# Substitutions in an antibody Fv against LasR

LasR is a transcriptional activator that controls quorum sensing in Pseudomonas, and the target here is one segment of it. The site is largely helical, mixing aromatic and aliphatic side chains with charged ones, and it takes in neighbouring loops whose backbone is open to hydrogen bonding.

Target sequence: MNLQRRQTPDVNADQPIHLTPREREVLLWCAYGKTSWEIGQIVGCKESTVNFHVSNILRKFAVNTRVAAVIKAIRYGMLNNQ

Starting Fv: VH: QVQLVQSGAEVKKPGSSVKVSCKASGYNFNNHHISWVRQAPGQGLEYLGYILPIVDSTNYNEKFKGRVTITADKSTSTAYMELSSLRSEDTAVYYCARSSYINGLYTPLAVWGQGTMVTVSS VL: DVVMTQSPLSLPVTLGQPASISCRSSQSLVYSNGVNNLNWFQQRPGQSPRRLIYRASNRDSGVPDRFSGSGSGTDFTLKISRVEAEDVGVYYCMQHVHFPYTFGQGTKLEIK

None of these antibodies has been made or assayed, so every structure and binding effect is a prediction. Numbering runs sequentially along each chain and follows no antibody scheme. Antibody residues are labelled heavy or light.

In the starting model, heavy H33, Y50 and S57 form hydrogen bonds with target E25, while heavy L52 lies against target E25, L28 and W29. Heavy CDR3 reaches target W29, K34, W37 and I42, and the light chain covers much of the stretch from target W37 to E47.

## Trial 1: heavy Y106I

The predicted consequence of heavy Y106I for complex formation is a loss. The tyrosine rests against target I42, whereas the isoleucine variant cannot be placed reliably on LasR. A shorter, branched side chain may lack the ring's reach. The starting Fv remains the best design so far.

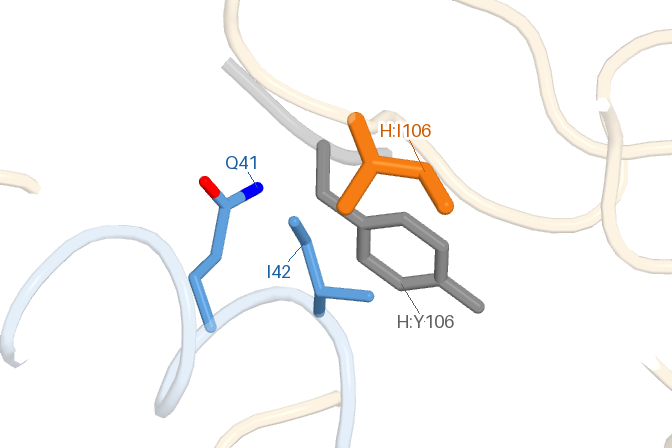
Heavy Y106I beside target Q41 and I42, with the old side chain in gray, the new one in orange and target residues in blue. Throughout, dashed lines are the polar contacts of just the one model drawn; only those that persist from model to model count as bonds in the text.

## Trial 2: light Y31L

The modelled grip of the light Y31L variant neither tightens nor loosens appreciably. The tyrosine lies across target W37, G40, Q41, C45 and K46 and hydrogen-bonds to the backbone of target C45 and E47. Leucine keeps only target W37 and Q41, and the backbone bond between light F99 and target G44 also goes. The contacts do not explain why this costs so little. The tyrosine stays.

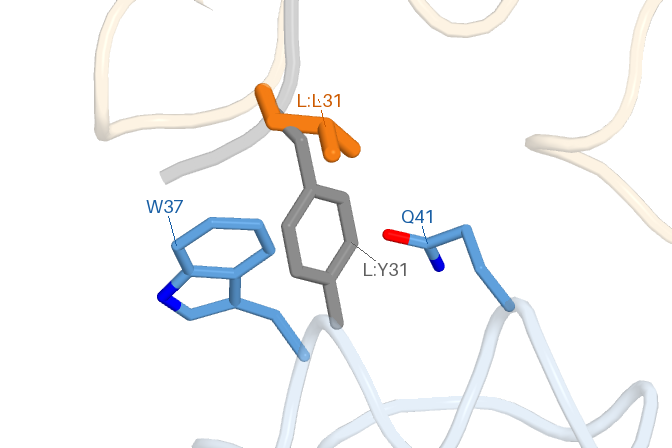
Light Y31L with target W37 and Q41, the old binder superimposed on the new pose.

## Trial 3: heavy N30S

The sequence containing heavy N30S is predicted to bind about as tightly as the start. This CDR1 asparagine forms a hydrogen bond with target Q82, while serine only brushes target N81. A bond to the very end of the target chain is probably worth little, and the substitution is not kept.

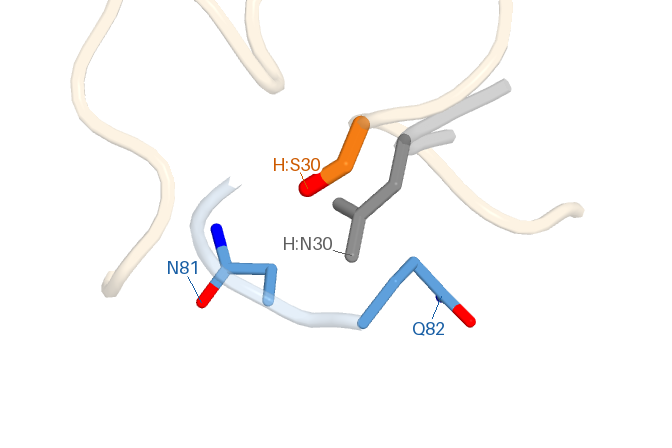
Heavy N30S with target N81 and Q82.

## Trial 4: heavy N30Y

Under heavy N30Y, interaction with LasR is expected to be essentially unaffected. The hydrogen bond to target Q82 gives way to a glancing contact with the same residue. Tolerance of both serine and tyrosine suggests a roomy position at the rim. Asparagine is retained.

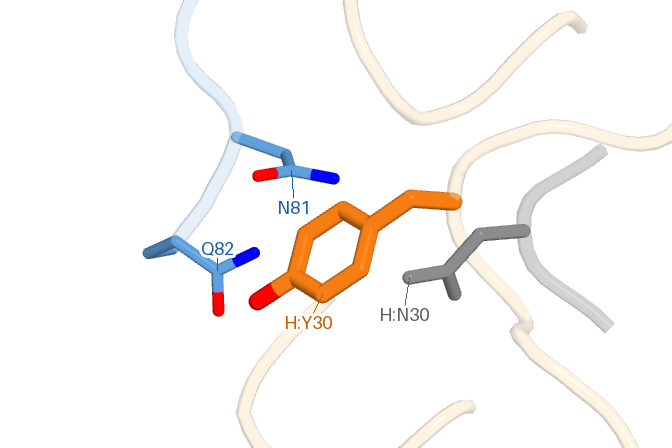
Heavy N30Y with target N81 and Q82.

## Trial 5: heavy N31M

Heavy N31M brings a computed gain in complex formation. Asparagine at this CDR1 position hardly reaches target W29 and Y32, but methionine settles against both. Its longer, flexible, nonpolar side chain plausibly suits these aromatic rings better than a short amide does. This variant becomes the best design so far.

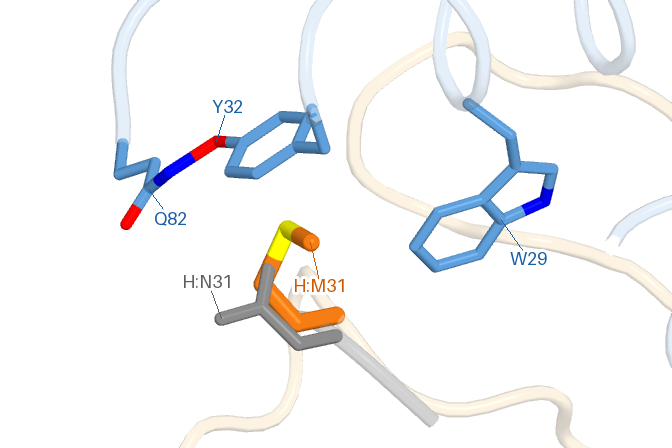
Heavy N31M with target W29, Y32 and Q82.

## Trial 6: heavy Y50I/Y106M

The predicted grip of the heavy Y50I/Y106M variant loosens. In the best design so far, heavy Y50 hydrogen-bonds to target E25 and heavy Y106 leans on target Q41 and I42. With both replaced, the pose is uncertain. Isoleucine cannot supply the hydroxyl and methionine lacks the flat ring, but their shares of the loss cannot be separated. Neither is kept.

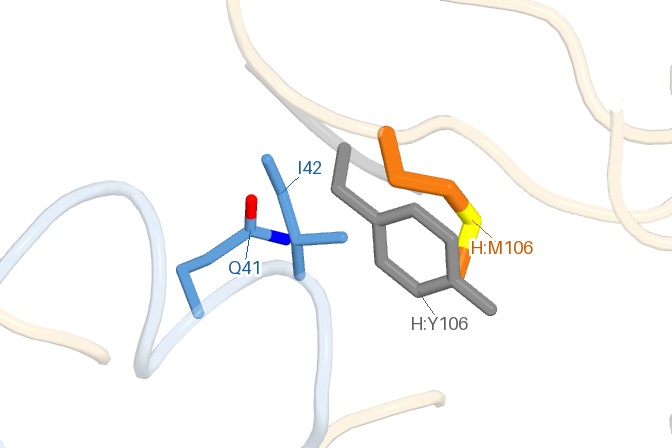
Heavy Y106M with target Q41 and I42.

## Trial 7: heavy S57W/light H98G

The sequence containing heavy S57W/light H98G is modelled as binding far more loosely. Beforehand, heavy S57 forms a hydrogen bond with target E25 and light H98 skims target G44 and K46. The variant has no dependable placement. Tryptophan may crowd the serine's space, and glycine may make light CDR3 too mobile, though neither effect is isolated. Both are dropped.

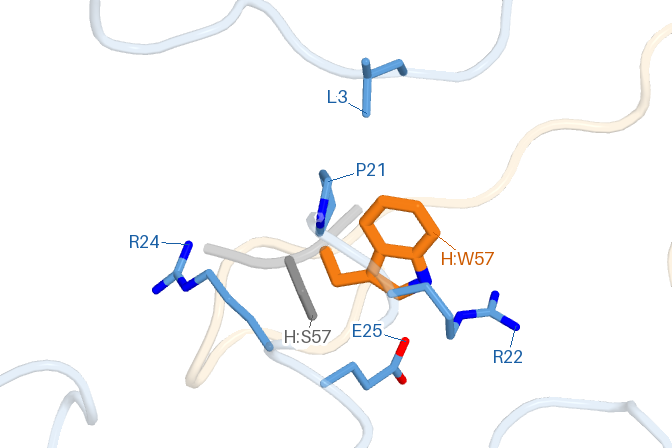
Heavy S57W with target P21, R22, R24 and E25.

## Trial 8: light Y31H/N37A

With light Y31H/N37A, the predicted interaction is about as favourable as before. Histidine stays against target G40 and Q41 and hydrogen-bonds to the latter, but gives up the tyrosine's contacts with target W37, C45 and E47. Light A37, like the asparagine, only grazes target Q41, and light Y101 loses its bond to the backbone of target G44. Light position 31 again appears tolerant despite its broad footprint. The pair is not carried forward.

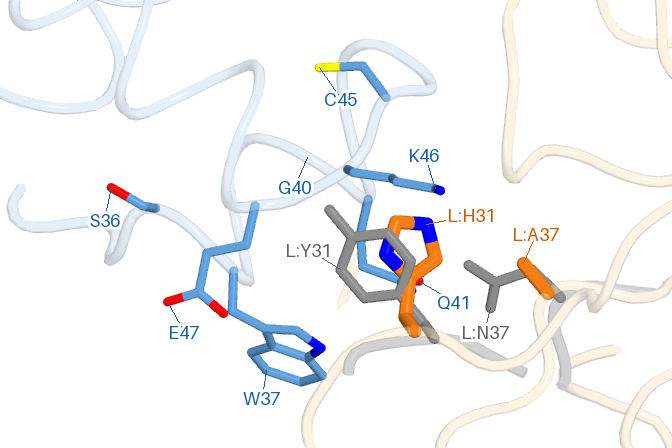
Light Y31H/N37A with target W37, G40, Q41, C45, K46 and E47.

## Trial 9: heavy H33K

For heavy H33K, the computed effect on complex formation is a large loss. This CDR1 histidine both hydrogen-bonds to target E25 and sits against target I42. Lysine might seem a natural partner for glutamate, yet it yields no reliable model of the complex. Positive charge apparently cannot replace the geometry of a compact ring, and the histidine stays.

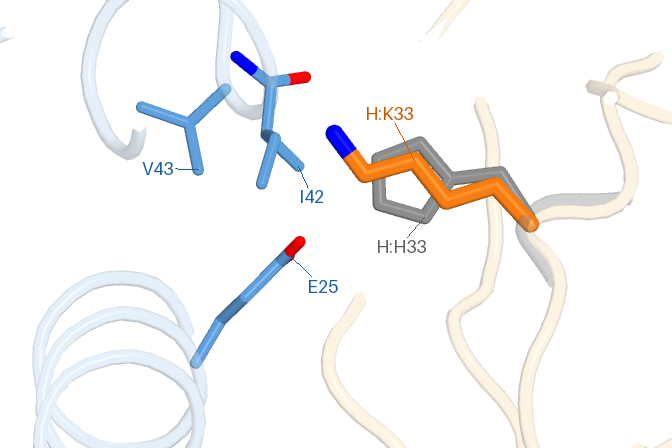
Heavy H33K with target E25, I42 and V43, the variant superimposed on the earlier design's pose.

## Trial 10: heavy H33Y

The grip of the heavy H33Y variant is predicted to loosen sharply. Where histidine bridges target E25 and I42, tyrosine leaves the binding arrangement unresolved. Tyrosine and lysine both reach farther than histidine, which suggests that this position needs a hydrogen-bonding group at just the right distance. Histidine is again retained.

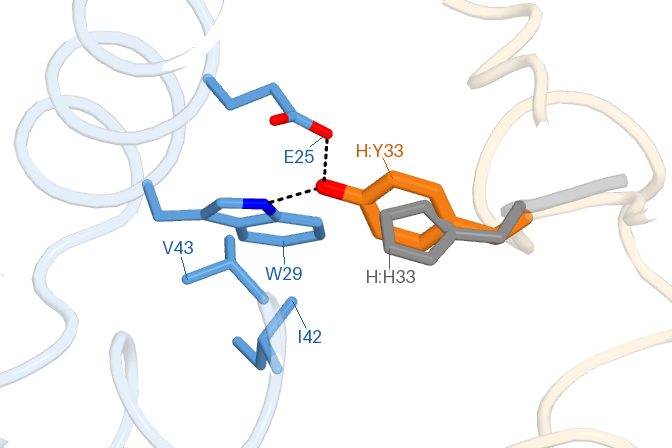
Heavy H33Y with target E25, W29, I42 and V43.

## Trial 11: light N37D

The sequence containing light N37D is expected to bind with much the same tightness. Aspartate turns this CDR1 position's faint contact with target Q41 into a hydrogen bond. The cost of stripping water from a carboxylate may cancel what the bond offers. The substitution is set aside.

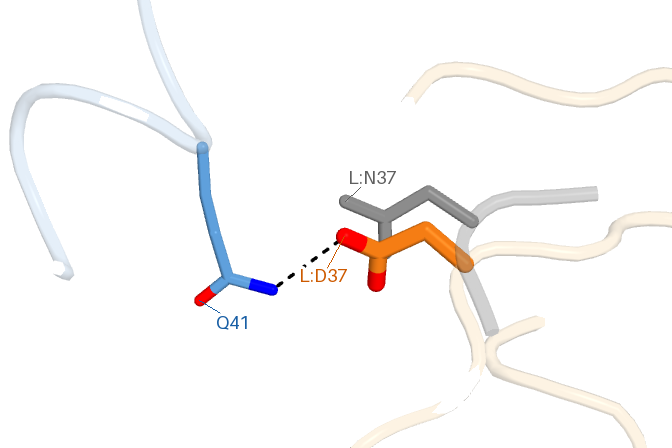
Light N37D with target Q41.

## Trial 12: heavy L52V

Under heavy L52V, interaction with LasR is predicted to be disfavoured. The CDR2 leucine spans target E25, L28 and W29, while the shorter valine reaches only the glutamate. Heavy S57 also loses its bond to target E25, and heavy L105 and light N33 come away from target W37. New contacts, from heavy Y50 to target E25 and from light S32 to target W37, do not compensate. Uncovering the hydrophobic side chains is a likely cause, and leucine stays.

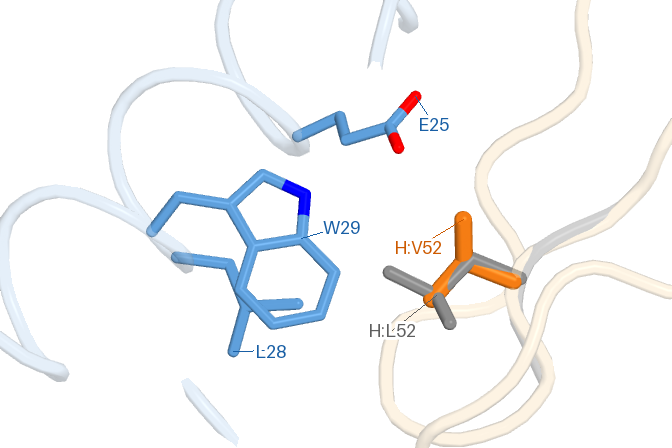
Heavy L52V with target E25, L28 and W29.

## Trial 13: light V97Q

Light V97Q makes no clear difference to predicted complex formation. The CDR3 valine shares a backbone hydrogen bond with target C45, whereas glutamine merely skirts target G44 and C45. Light Y31 loses its bonds to the backbone of target C45 and E47, light S32 and V35 pick up target W37, and heavy Y101 shifts from target W29 to I42. These exchanges seem to balance, and valine is retained.

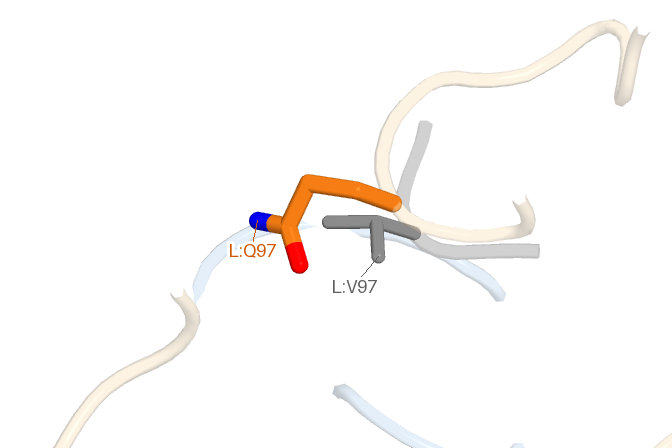
Light V97Q, with no target residue near enough to be drawn.

## Trial 14: light N37L/H98Q

The computed grip of the light N37L/H98Q variant tightens. Leucine fits against target Q41, which asparagine scarcely reaches. Light position 98 stays peripheral, brushing target G44 and K46 as histidine and only the glycine as glutamine. Elsewhere, heavy V55 meets target R24 and the backbone of heavy Y106 bonds to target Q41, while light Y101 loses its bond to the backbone of target G44.

Better packing by leucine would fit the neutral trials containing alanine or aspartate at that position, but neither substitution is tried alone, so the credit belongs to the pair. Both join heavy N31M in the best design so far.

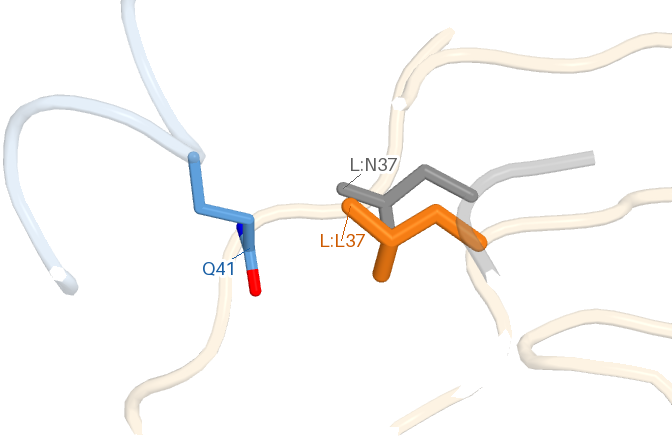
Light N37L with target Q41.

## Trial 15: heavy N30Y

On this updated background, the sequence containing heavy N30Y binds with roughly unchanged predicted tightness. Asparagine bonds to the backbone of target Q82, and tyrosine lies against that residue instead, while heavy S57 loses its packing with target E25. Contact with the target's terminus again seems to matter little, and the substitution is left out.

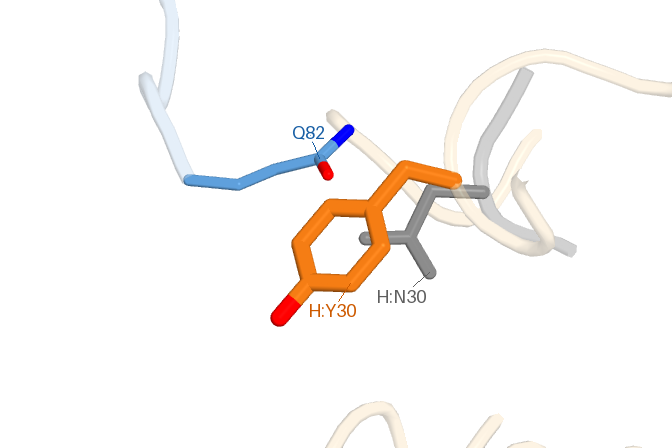
Heavy N30Y with target Q82.

## Trial 16: heavy S57R

Under heavy S57R, the interaction is expected to be strongly disfavoured. The CDR2 serine nestles against target E25 and hydrogen-bonds to it, whereas the arginine variant has no trustworthy pose. Target R22 and R24 may repel the added charge, but bulk is the explanation that also fits the earlier variant containing tryptophan. Serine stays.

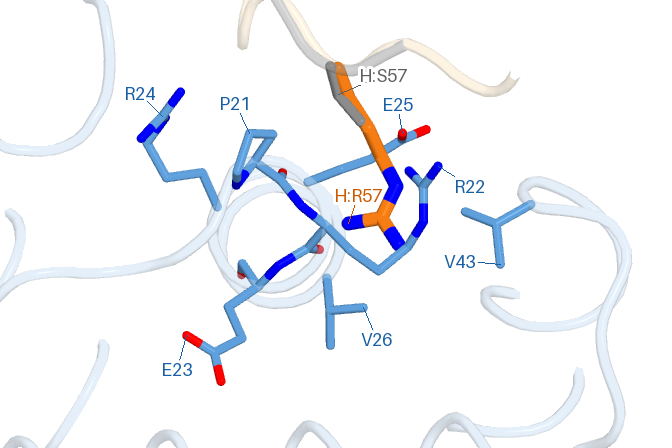
Heavy S57R with target P21, R22, E23, R24 and E25, the variant superimposed on the earlier design's pose.

## Trial 17: heavy L52H

The modelled consequence of heavy L52H is a large loss in complex formation. Leucine here contacts target E25 and W29, and histidine keeps only the tryptophan. Heavy M31 parts from target W29 and heavy Y106 loses its backbone bond to target Q41, although light Y31 and S32 gain contact with target K46 and E47, respectively. Together with the valine result, this suggests a need for leucine's length and nonpolar shape. The substitution is dropped.

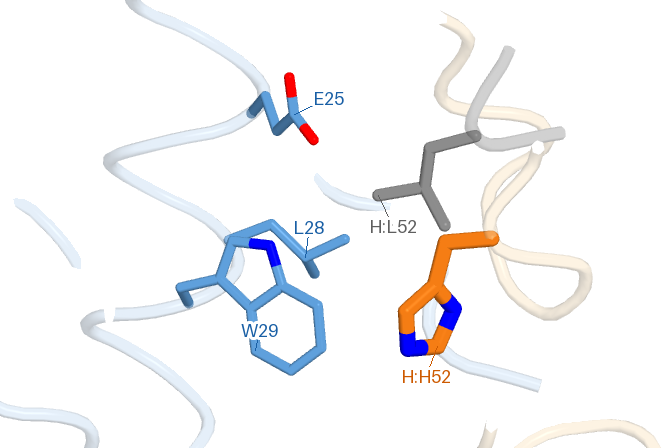
Heavy L52H with target E25, L28 and W29.

## Trial 18: heavy Y101F

The predicted grip of the heavy Y101F variant tightens greatly. The CDR3 tyrosine lies against target W29, and phenylalanine engages both target W29 and I42. Removing the hydroxyl probably lets the ring settle between these nonpolar side chains without burying a polar group.

Heavy Y50 gains packing with target E25, heavy L52 regains target L28, and light N33 bonds to target Q41. The hydrogen bonds from heavy S57 to target E25 and from the heavy Y106 backbone to target Q41 disappear, so neither seems essential. The substitution is kept.

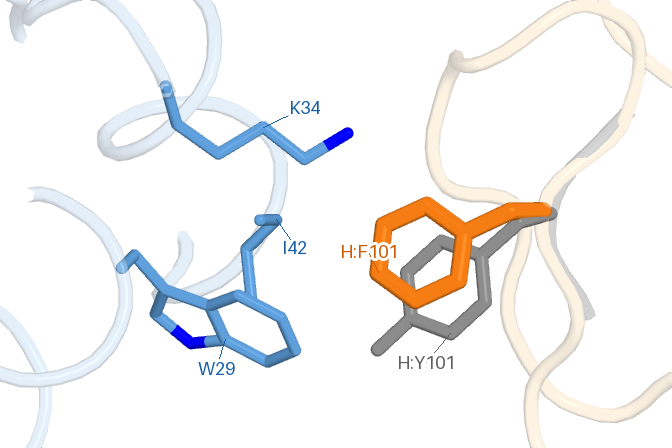
Heavy Y101F with target W29, K34 and I42.

## Heavy N31M/Y101F with light N37L/H98Q

The best design overall combines heavy N31M/Y101F with light N37L/H98Q. It is predicted to bind far better than the start, and its interface is modelled with confidence.

Final Fv: VH: QVQLVQSGAEVKKPGSSVKVSCKASGYNFNMHHISWVRQAPGQGLEYLGYILPIVDSTNYNEKFKGRVTITADKSTSTAYMELSSLRSEDTAVYYCARSSFINGLYTPLAVWGQGTMVTVSS VL: DVVMTQSPLSLPVTLGQPASISCRSSQSLVYSNGVNLLNWFQQRPGQSPRRLIYRASNRDSGVPDRFSGSGSGTDFTLKISRVEAEDVGVYYCMQHVQFPYTFGQGTKLEIK

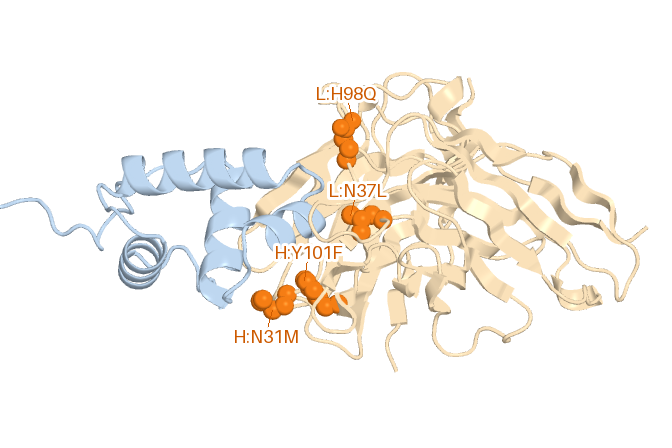
The whole final complex, with LasR in pale blue, the Fv in pale orange and the side chains that differ from the start as orange spheres.

## What LasR wants from a binder

The predictions favour nonpolar cover over target L28, W29, Y32 and I42, supplied by methionine at heavy 31, leucine at heavy 52 and phenylalanine at heavy 101, with tyrosine retained at heavy 106. Around target E25 they favour compact polar residues, namely histidine at heavy 33 and serine at heavy 57. Heavy Y50 also bonds to that glutamate, though its contribution is never isolated.

On the light chain, they favour leucine at 37, against target Q41, together with glutamine at 98. Heavy 30 and light 31 and 97 tolerate the substitutions tried but gain nothing from them, and a hydrogen bond made or broken is by itself a poor guide to the outcome.

The predictions disfavour a shorter or polar residue at heavy 52, loss of the ring at heavy 106, and long or bulky side chains at heavy 33 and 57, even positively charged ones that look complementary to target E25.